Side-chain changes in an antibody Fv modelled against an ASCH domain-containing protein

The binder covers a surface made mostly of loops on an ASCH domain-containing protein from Actinomycetes. One part is a short loop of alternating prolines and aspartates. The other runs from the end of a helix through a stretch of glycine, leucine and alanine to further aspartates and a histidine, with an arginine on a nearby strand. Nothing here is tested in an assay: the structures and all effects on binding are a model's predictions.

Target sequence: MADRLLDYVLHGPKRATCGLPDPDAPVVLGGHWVVEDGSGRSRVVLRTTDVRSGRLDSVDDVFAWDEGEDDRTRDSWLREHRRYVARGLGLADDADVDHVEVVFERFTVVWPPEHAD

Starting antibody Fv: VH: DVQLQESGPSLVKPSQTLSLTCSVTGDSITSGSLSWIRKFPGNRLEYMGYVSKSGKTTYNPSLKSRISITRDTSKNQYYLDLNSVTTEDTATYYCANLLRFYWGQGTLVTVSA VL: DIVLTQSPATLSVTPGNSVSLSCRASQSIRRTLHWYQQKSHESPRLLIKYGYQLASGIPSRFRGRGRGTRFRLSINSVETEDFGMYFCQQTYKDRSTFGGGTKLEIK

Modelled complex:
Amino acid sequence: MADRLLDYVLHGPKRATCGLPDPDAPVVLGGHWVVEDGSGRSRVVLRTTDVRSGRLDSVDDVFAWDEGEDDRTRDSWLREHRRYVARGLGLADDADVDHVEVVFERFTVVWPPEHAD
Amino acid sequence: DVQLQESGPSLVKPSQTLSLTCSVTGDSITSGSLSWIRKFPGNRLEYMGYVSKSGKTTYNPSLKSRISITRDTSKNQYYLDLNSVTTEDTATYYCANLLRFYWGQGTLVTVSA
Amino acid sequence: DIVLTQSPATLSVTPGNSVSLSCRASQSIRRTLHWYQQKSHESPRLLIKYGYQLASGIPSRFRGRGRGTRFRLSINSVETEDFGMYFCQQTYKDRSTFGGGTKLEIK
Repeated sequence: MADRLLDYVLHGPKRATCGLPDPDAPVVLGGHWVVEDGSGRSRVVLRTTDVRSGRLDSVDDVFAWDEGEDDRTRDSWLREHRRYVARGLGLADDADVDHVEVVFERFTVVWPPEHAD
Repeated sequence: DVQLQESGPSLVKPSQTLSLTCSVTGDSITSGSLSWIRKFPGNRLEYMGYVSKSGKTTYNPSLKSRISITRDTSKNQYYLDLNSVTTEDTATYYCANLLRFYWGQGTLVTVSA
Repeated sequence: DIVLTQSPATLSVTPGNSVSLSCRASQSIRRTLHWYQQKSHESPRLLIKYGYQLASGIPSRFRGRGRGTRFRLSINSVETEDFGMYFCQQTYKDRSTFGGGTKLEIK
């Protein structure tokens, strides 16, 4: 799982991500993140370039495209992220989560130099 | 934008069936889930049951033999039936979407001879 | 069913002072704990959702914290409009349940 997402960032178009807000670890504009592979080795450093909080269903086609996963459409994105959000919150698998607040983040790769944006 | 409104009789006799309707405006019935909750005279809230977005029902075990929650998507309405009522069923009844945090105004139902 | 135990049952406070209300779950519910205020003859009013998120239109003097089994609602500098019943509610997975409530009253 981690290695596949890392591959999308390093070799694919992935430059956005969506997650549940964490009050203990907020996403900060200009923040840097070290992404590790499955063995714990540091593989890429990302820099957060855009942060927006909003309803899960406020995602648009542009964000789904920039996240760069699956078929990169809003509909597919929502289908997968509904499951993600329900599981992350501990709700039933079919819970209505379209209104749940999430963090939409964009980023650039800043290290290693051969993959840097 | 979403409003929930309970309607039905305010007085029901013991042993009868209490039947309430929850009407939804500003959203489609199929877009969310709906719960029924009641508040007893002592300010205790009791979760009665729920119907999911997909139509699956779940009931409070203490009511399971007497309760039915149904819906009519063509009318944007949800229904509560509570069979064989007693004076202990006197309460204010609410419909609510507990995942989106919408509540109706509540309707007082008195069970009395 | 997941039991929510609220304490204290009654809390007397002079306006201007701060209070903290407790809700304990019988098993971990992660952050699926929500706080409501209910005044006489009114519908429950959402204060805090998912343990910490302030609901729309709620003053910042209300604050929620906690996860797992222990949750607290804090009210900084209680105002006269804050008196009433406070309930916690959980929505973990299948069935929702409510706590027994805490009555906040003037000292």

Residues are numbered sequentially along each chain. At the start, light-chain Arg31, Tyr52 and Arg67 meet the target's Pro21 to Asp24 loop, while light-chain Arg30, Tyr50, Tyr92 and Lys93 lie along target Arg87 to Gly90. Heavy-chain Leu99 and Arg100 cover target Ala95, Asp96 and His99. Each trial modifies the working design, meaning the best so far, and is compared with it.

Trial 1 makes light-chain K93M in CDR-L3, where the lysine's backbone hydrogen-bonds to the backbone of target Gly90. Predicted binding is weaker, and the change is dropped. The model cannot place this variant reliably, so its contacts are unknown. Methionine could make the same backbone bond, which suggests that the lysine side chain also contributes, perhaps through its charge.

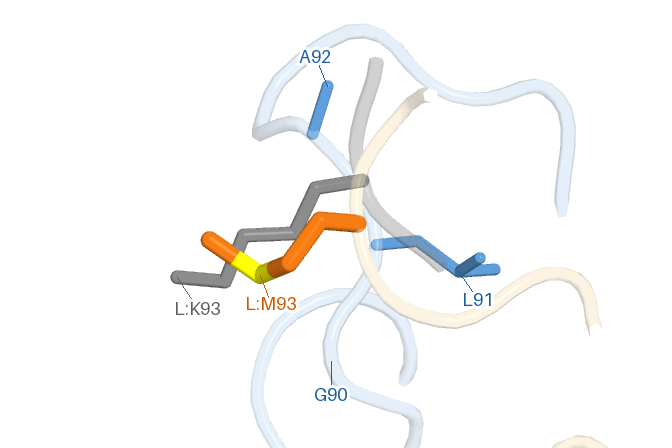
Light-chain K93M beside target Gly90, Leu91 and Ala92, with the old side chain in gray, the new one in orange and target residues in blue. These views use one predicted model apiece and draw its polar contacts as dashes; the text follows the consensus of the predictions, so the two can differ.

Trial 2 combines heavy-chain T57L + light-chain Y92F. The threonine, in CDR-H2, has no consistent contact with the target, and the tyrosine, in CDR-L3, rests against target Gly90. The calculation disfavors the pair, leaving the starting design in place. No dependable structure emerges, and the cost cannot be assigned to either change.

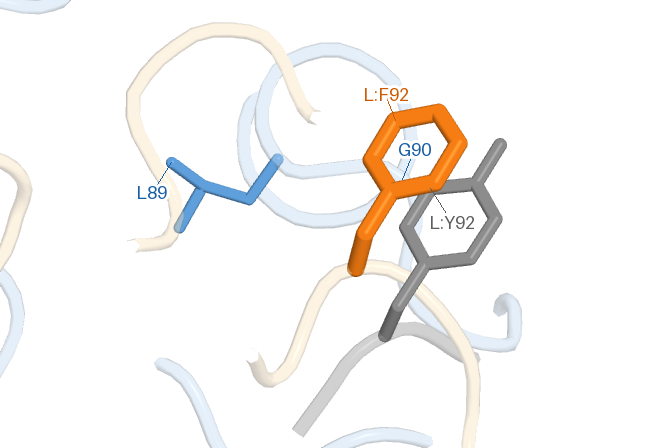
Light-chain Y92F with target Leu89 and Gly90.

Trial 3 introduces light-chain Y52W in CDR-L2. The tyrosine hydrogen-bonds to the backbone of target Pro21 and lies against Pro23. The modelled interaction gets stronger, and Y52W enters the working design. Tryptophan gives up the hydrogen bond but packs against both prolines. Proline rings pair well with aromatic faces, so the broader indole probably gains more than the hydroxyl provided.

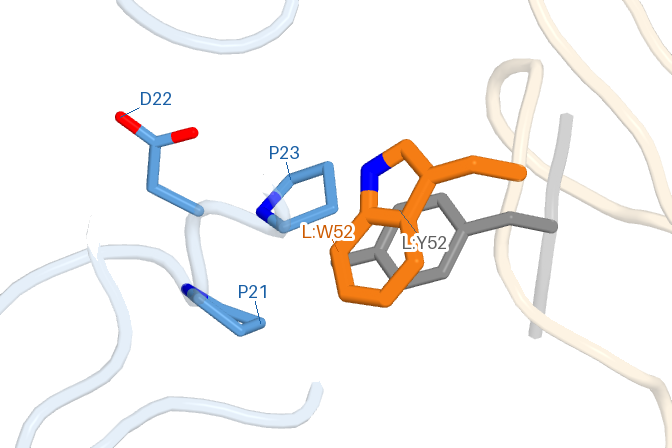
Light-chain Y52W with target Pro21, Asp22 and Pro23.

Trial 4 tests light-chain T32N + K93E. Both original residues meet target Gly90, the CDR-L1 threonine by packing and the lysine through its backbone. The predicted effect is strongly negative, and neither change is kept. The complex is too uncertain to interpret, and this trial alone does not separate the two.

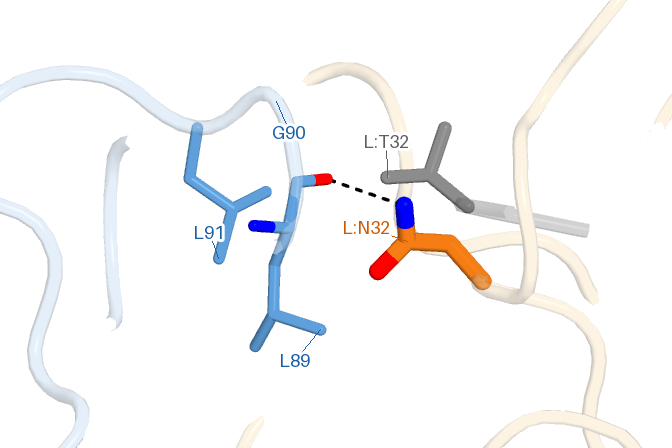
Light-chain T32N with target Leu89, Gly90 and Leu91.

Trial 5 makes light-chain K93E alone, reversing the charge of the residue whose backbone bonds to target Gly90. This variant is expected to be a much weaker binder and is discarded. It has no reliable placement, but shows that K93E suffices for a large loss. A plausible cause is repulsion between glutamate and this aspartate-rich face of the target.

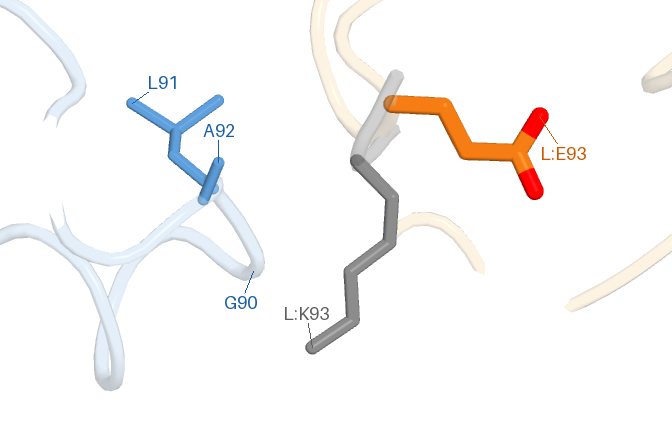
Light-chain K93E with target Gly90, Leu91 and Ala92.

Trial 6 pairs light-chain T32N + D94G. The threonine sits against target Gly90, and the CDR-L3 aspartate only grazes target Ala92. Predicted binding is far weaker, so the working design stands. The model again settles on no clear arrangement. Glycine may make CDR-L3 too flexible, although the asparagine could also be responsible.

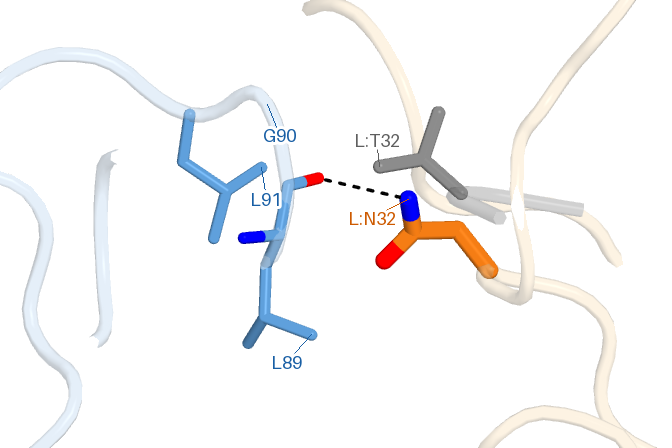
Light-chain T32N near target Leu89 to Leu91.

Trial 7 makes light-chain R30L in CDR-L1, where the arginine hydrogen-bonds to the backbone of target Arg87 and Gly88 at the helix end. The change is favored by the calculation and is carried forward. Leucine only brushes target Arg87, Gly88 and Gly90, but contacts appear elsewhere. Light-chain Thr32 hydrogen-bonds to the backbone of target Leu89, light-chain Tyr50 reaches target Leu91, and heavy-chain Leu99 meets target Asp96. A shorter, neutral side chain near target Arg87 may let the surrounding loops settle closer.

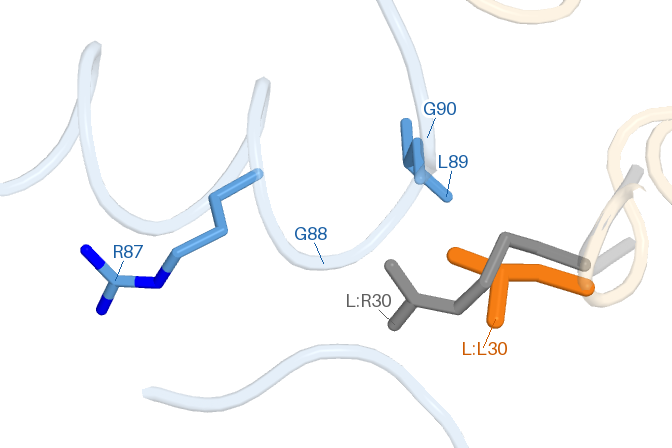
Light-chain R30L with target Arg87, Gly88, Leu89 and Gly90.

Trial 8 tests light-chain T32N by itself, replacing the threonine that now bonds to the backbone of target Leu89. Predicted binding is essentially unchanged, and threonine stays. Asparagine hydrogen-bonds to the backbone of both target Leu89 and Gly90, while light-chain Tyr50 loses target Leu91. Either small polar side chain appears able to serve this exposed backbone.

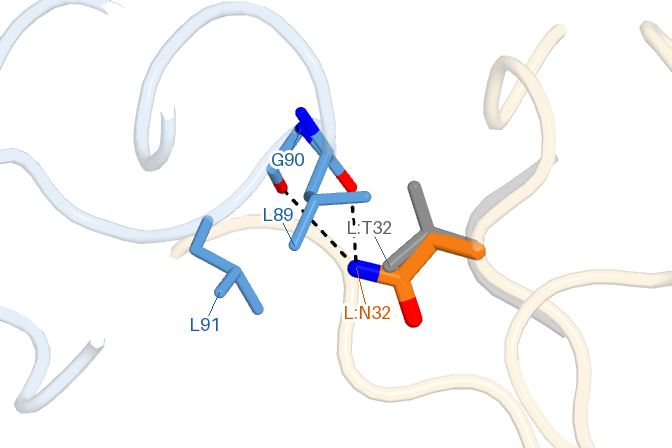
Light-chain T32N beside target Leu89, Gly90 and Leu91.

Trial 9 applies light-chain K93E to the working design that now carries R30L, with the lysine still bonded to target Gly90 backbone to backbone. The modelled interaction gets weaker, and lysine is retained. Glutamate lacks that bond and makes only faint contact with Gly90. Heavy-chain Leu99 also loses target Asp96, and light-chain Tyr50 loses target Leu91. The negative charge may ease CDR-L3 away from the target, illustrating how a side chain can affect a backbone contact.

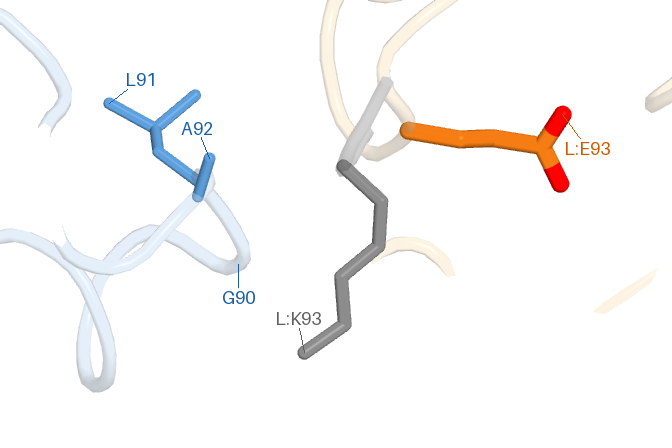
Light-chain K93E near target Gly90 to Ala92.

Trial 10 makes heavy-chain R100K in CDR-H3. The arginine forms a salt bridge with target Asp96 and leans on target His99, while lying close to the like charge of target Arg55. The predicted effect is about neutral, and the change is not adopted. Lysine keeps the salt bridge and the histidine contact without the close approach to Arg55, though light-chain Tyr50 loses target Leu91. Either positive side chain seems adequate here.

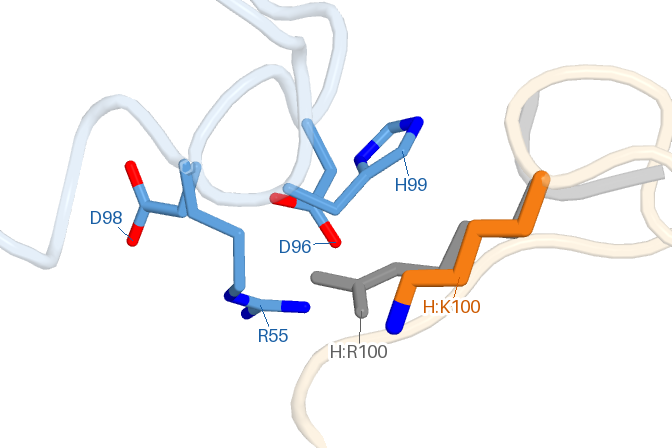
Heavy-chain R100K with target Arg55, Asp96, Asp98 and His99.

Trial 11 moves to the adjacent position with heavy-chain L99R. The leucine nestles against target Leu91, Ala95 and Asp96, and its backbone hydrogen-bonds to target His99. The calculation heavily disfavors the change, which is rejected. There is no trustworthy structure to inspect, but a long, charged side chain probably fits poorly against the nonpolar leucine and alanine, even with an aspartate nearby.

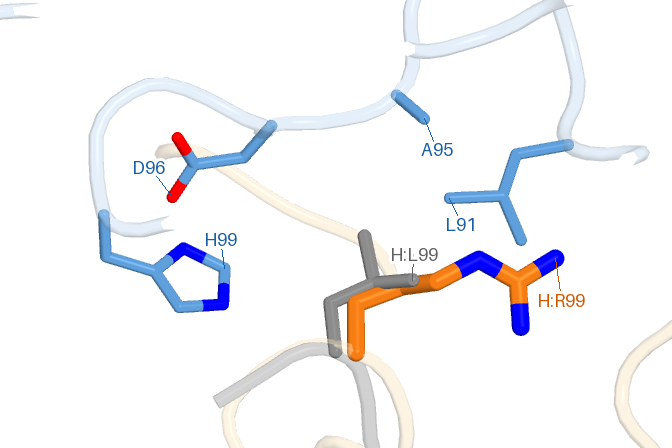
Heavy-chain L99R with target Leu91, Ala95, Asp96 and His99.

Trial 12 combines light-chain W52Y + K93Q. The tryptophan covers target Pro21 and Pro23, and the lysine holds its backbone bond to target Gly90. Predicted binding is much weaker, and the pair is set aside. Tyrosine resumes its original contacts, glutamine preserves the backbone bond, and light-chain Tyr50 loses target Leu91. Undoing Y52W likely explains part of the loss, given trial 3. Removing the lysine's charge may add to it, but that effect is not isolated.

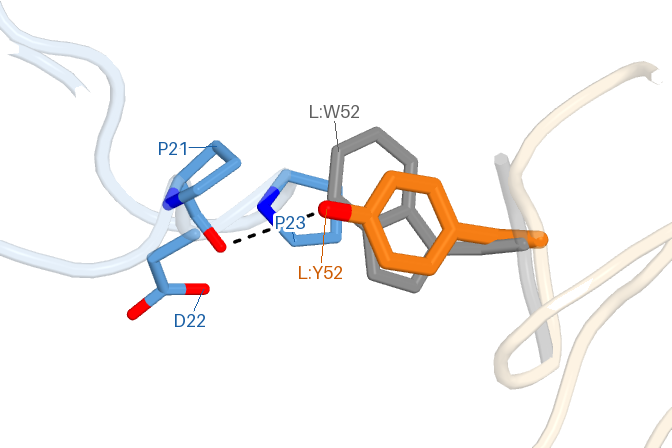
Light-chain W52Y with target Pro21, Asp22 and Pro23.

Trial 13 tests light-chain T32N + T91N. The first threonine bonds to the backbone of target Leu89, and the second, in CDR-L3, lightly contacts target Gly90 and Leu91. The variant is expected to be a stronger binder and becomes the working design. Each asparagine repeats the contacts of the threonine it replaces, and light-chain Tyr50 loses target Leu91, so the contacts do not explain the gain. Since T32N alone is neutral on the same background, the benefit seems to come from T91N, by itself or in concert with T32N.

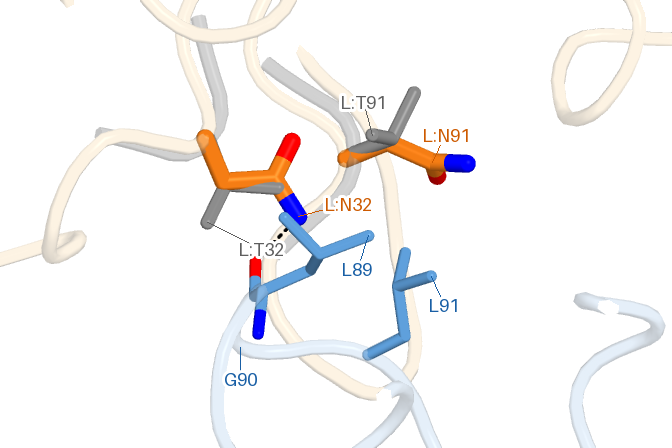
Light-chain T32N + T91N with target Leu89, Gly90 and Leu91.

Trial 14 makes light-chain W52R, replacing the ring that lies on target Pro21 and Pro23 in the acidic loop. The modelled interaction gets much weaker, and tryptophan remains. Arginine forms salt bridges with target Asp22 and Asp24 and contacts Pro23. However, light-chain Arg31 loses those same interactions and instead rests on target Leu89. The new arginine apparently displaces an existing partner of the aspartates while sacrificing the aromatic packing.

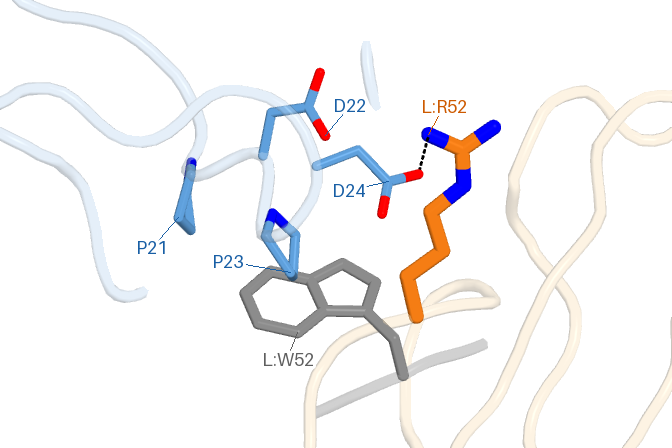
Light-chain W52R with target Pro21, Asp22, Pro23 and Asp24.

Trial 15 pairs light-chain Y50M + Y92E. The CDR-L2 tyrosine lies against target Leu89 and the CDR-L3 tyrosine against target Gly90. The predicted effect is large and negative, so both tyrosines stay. Methionine still meets Leu89, but glutamate scarcely reaches Gly90, the binder shifts on the target, and heavy-chain Leu99 loses target Ala95. Lost ring surfaces and added negative charge are both plausible causes, and neither change can be singled out.

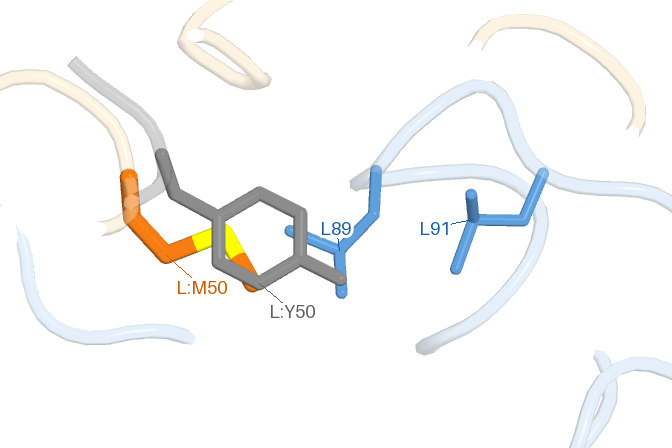
Light-chain Y50M with target Leu89 and Leu91.

Trial 16 introduces light-chain L30W, where the leucine skims target Arg87 through Gly90. Predicted binding is weaker, and leucine is kept. Tryptophan packs against target Gly88, with no contacts gained elsewhere. Leucine is thus preferred to both arginine and tryptophan, suggesting that modest size matters more here than direct contact with the helix end.

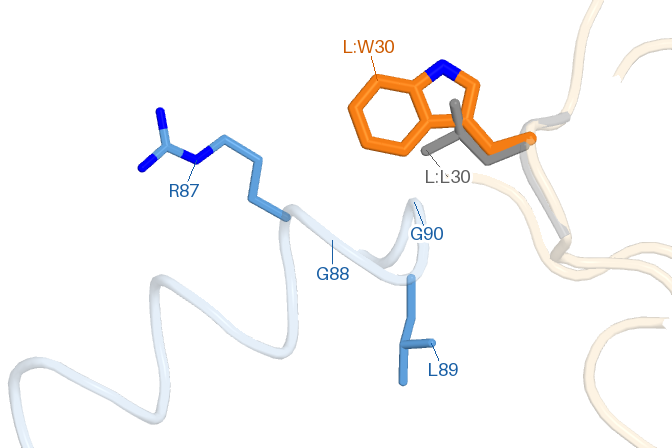
Light-chain L30W with target Arg87, Gly88, Leu89 and Gly90.

Trial 17 makes light-chain N32Y, replacing the asparagine that hydrogen-bonds to the backbone of target Leu89. The change is strongly disfavored by the calculation and is not kept. The model finds no convincing placement. As threonine and asparagine both fit, the likely problem is a ring too large for a position so near the target backbone.

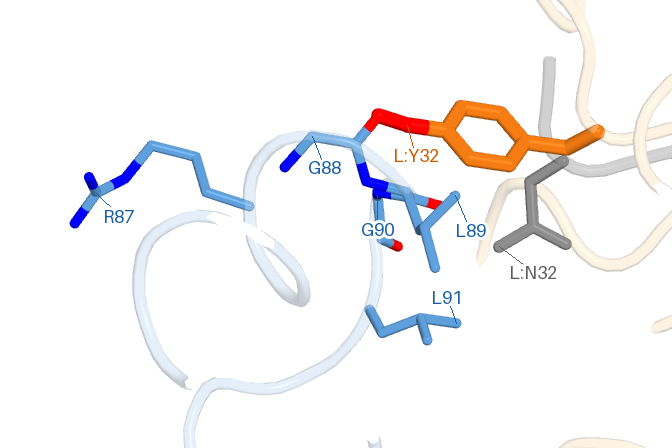
Light-chain N32Y with target Arg87 through Leu91.

The best design overall is that of trial 13, carrying light-chain R30L + T32N + Y52W + T91N with an unaltered heavy chain. Its predicted binding is far stronger than that of the start, although confidence in the modelled interface is only moderate.

Final design: VH: DVQLQESGPSLVKPSQTLSLTCSVTGDSITSGSLSWIRKFPGNRLEYMGYVSKSGKTTYNPSLKSRISITRDTSKNQYYLDLNSVTTEDTATYYCANLLRFYWGQGTLVTVSA VL: DIVLTQSPATLSVTPGNSVSLSCRASQSILRNLHWYQQKSHESPRLLIKYGWQLASGIPSRFRGRGRGTRFRLSINSVETEDFGMYFCQQNYKDRSTFGGGTKLEIK

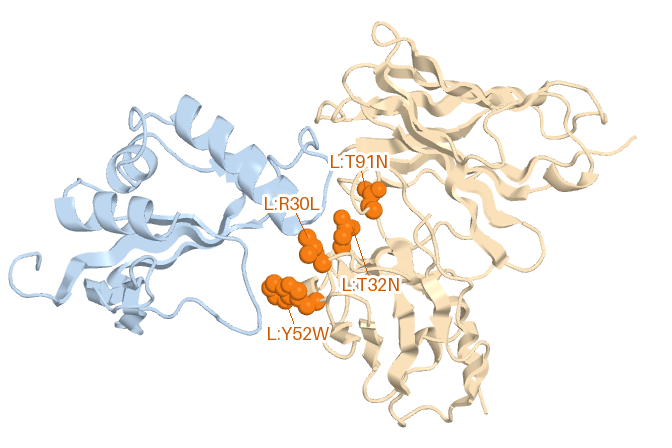
The whole final complex, with the target in pale blue, the binder in pale orange and side chains that differ from the start as orange spheres.

At the target's proline and aspartate loop, the predictions favor a broad aromatic, light-chain Trp52, over Pro21 and Pro23, with light-chain Arg31 pairing with Asp22 and Asp24. Around target Leu89 and Gly90, they favor a small hydrogen-bonding side chain at light-chain position 32, accompanied by light-chain Asn91 and the modestly sized, neutral Leu30. Light-chain Tyr50 and Tyr92 supply the packing there, though neither is tested alone, and light-chain Lys93 supplies a backbone bond and an apparently useful positive charge. Along target Leu91 to His99, the preference is for nonpolar heavy-chain Leu99 and for arginine or lysine at heavy-chain position 100, facing target Asp96.

The predictions argue against removing or reversing the charge of light-chain Lys93, placing bulky rings at light-chain positions 30 and 32, and putting arginine at heavy-chain position 99 or light-chain position 52, where packing appears to be worth more than another positive charge.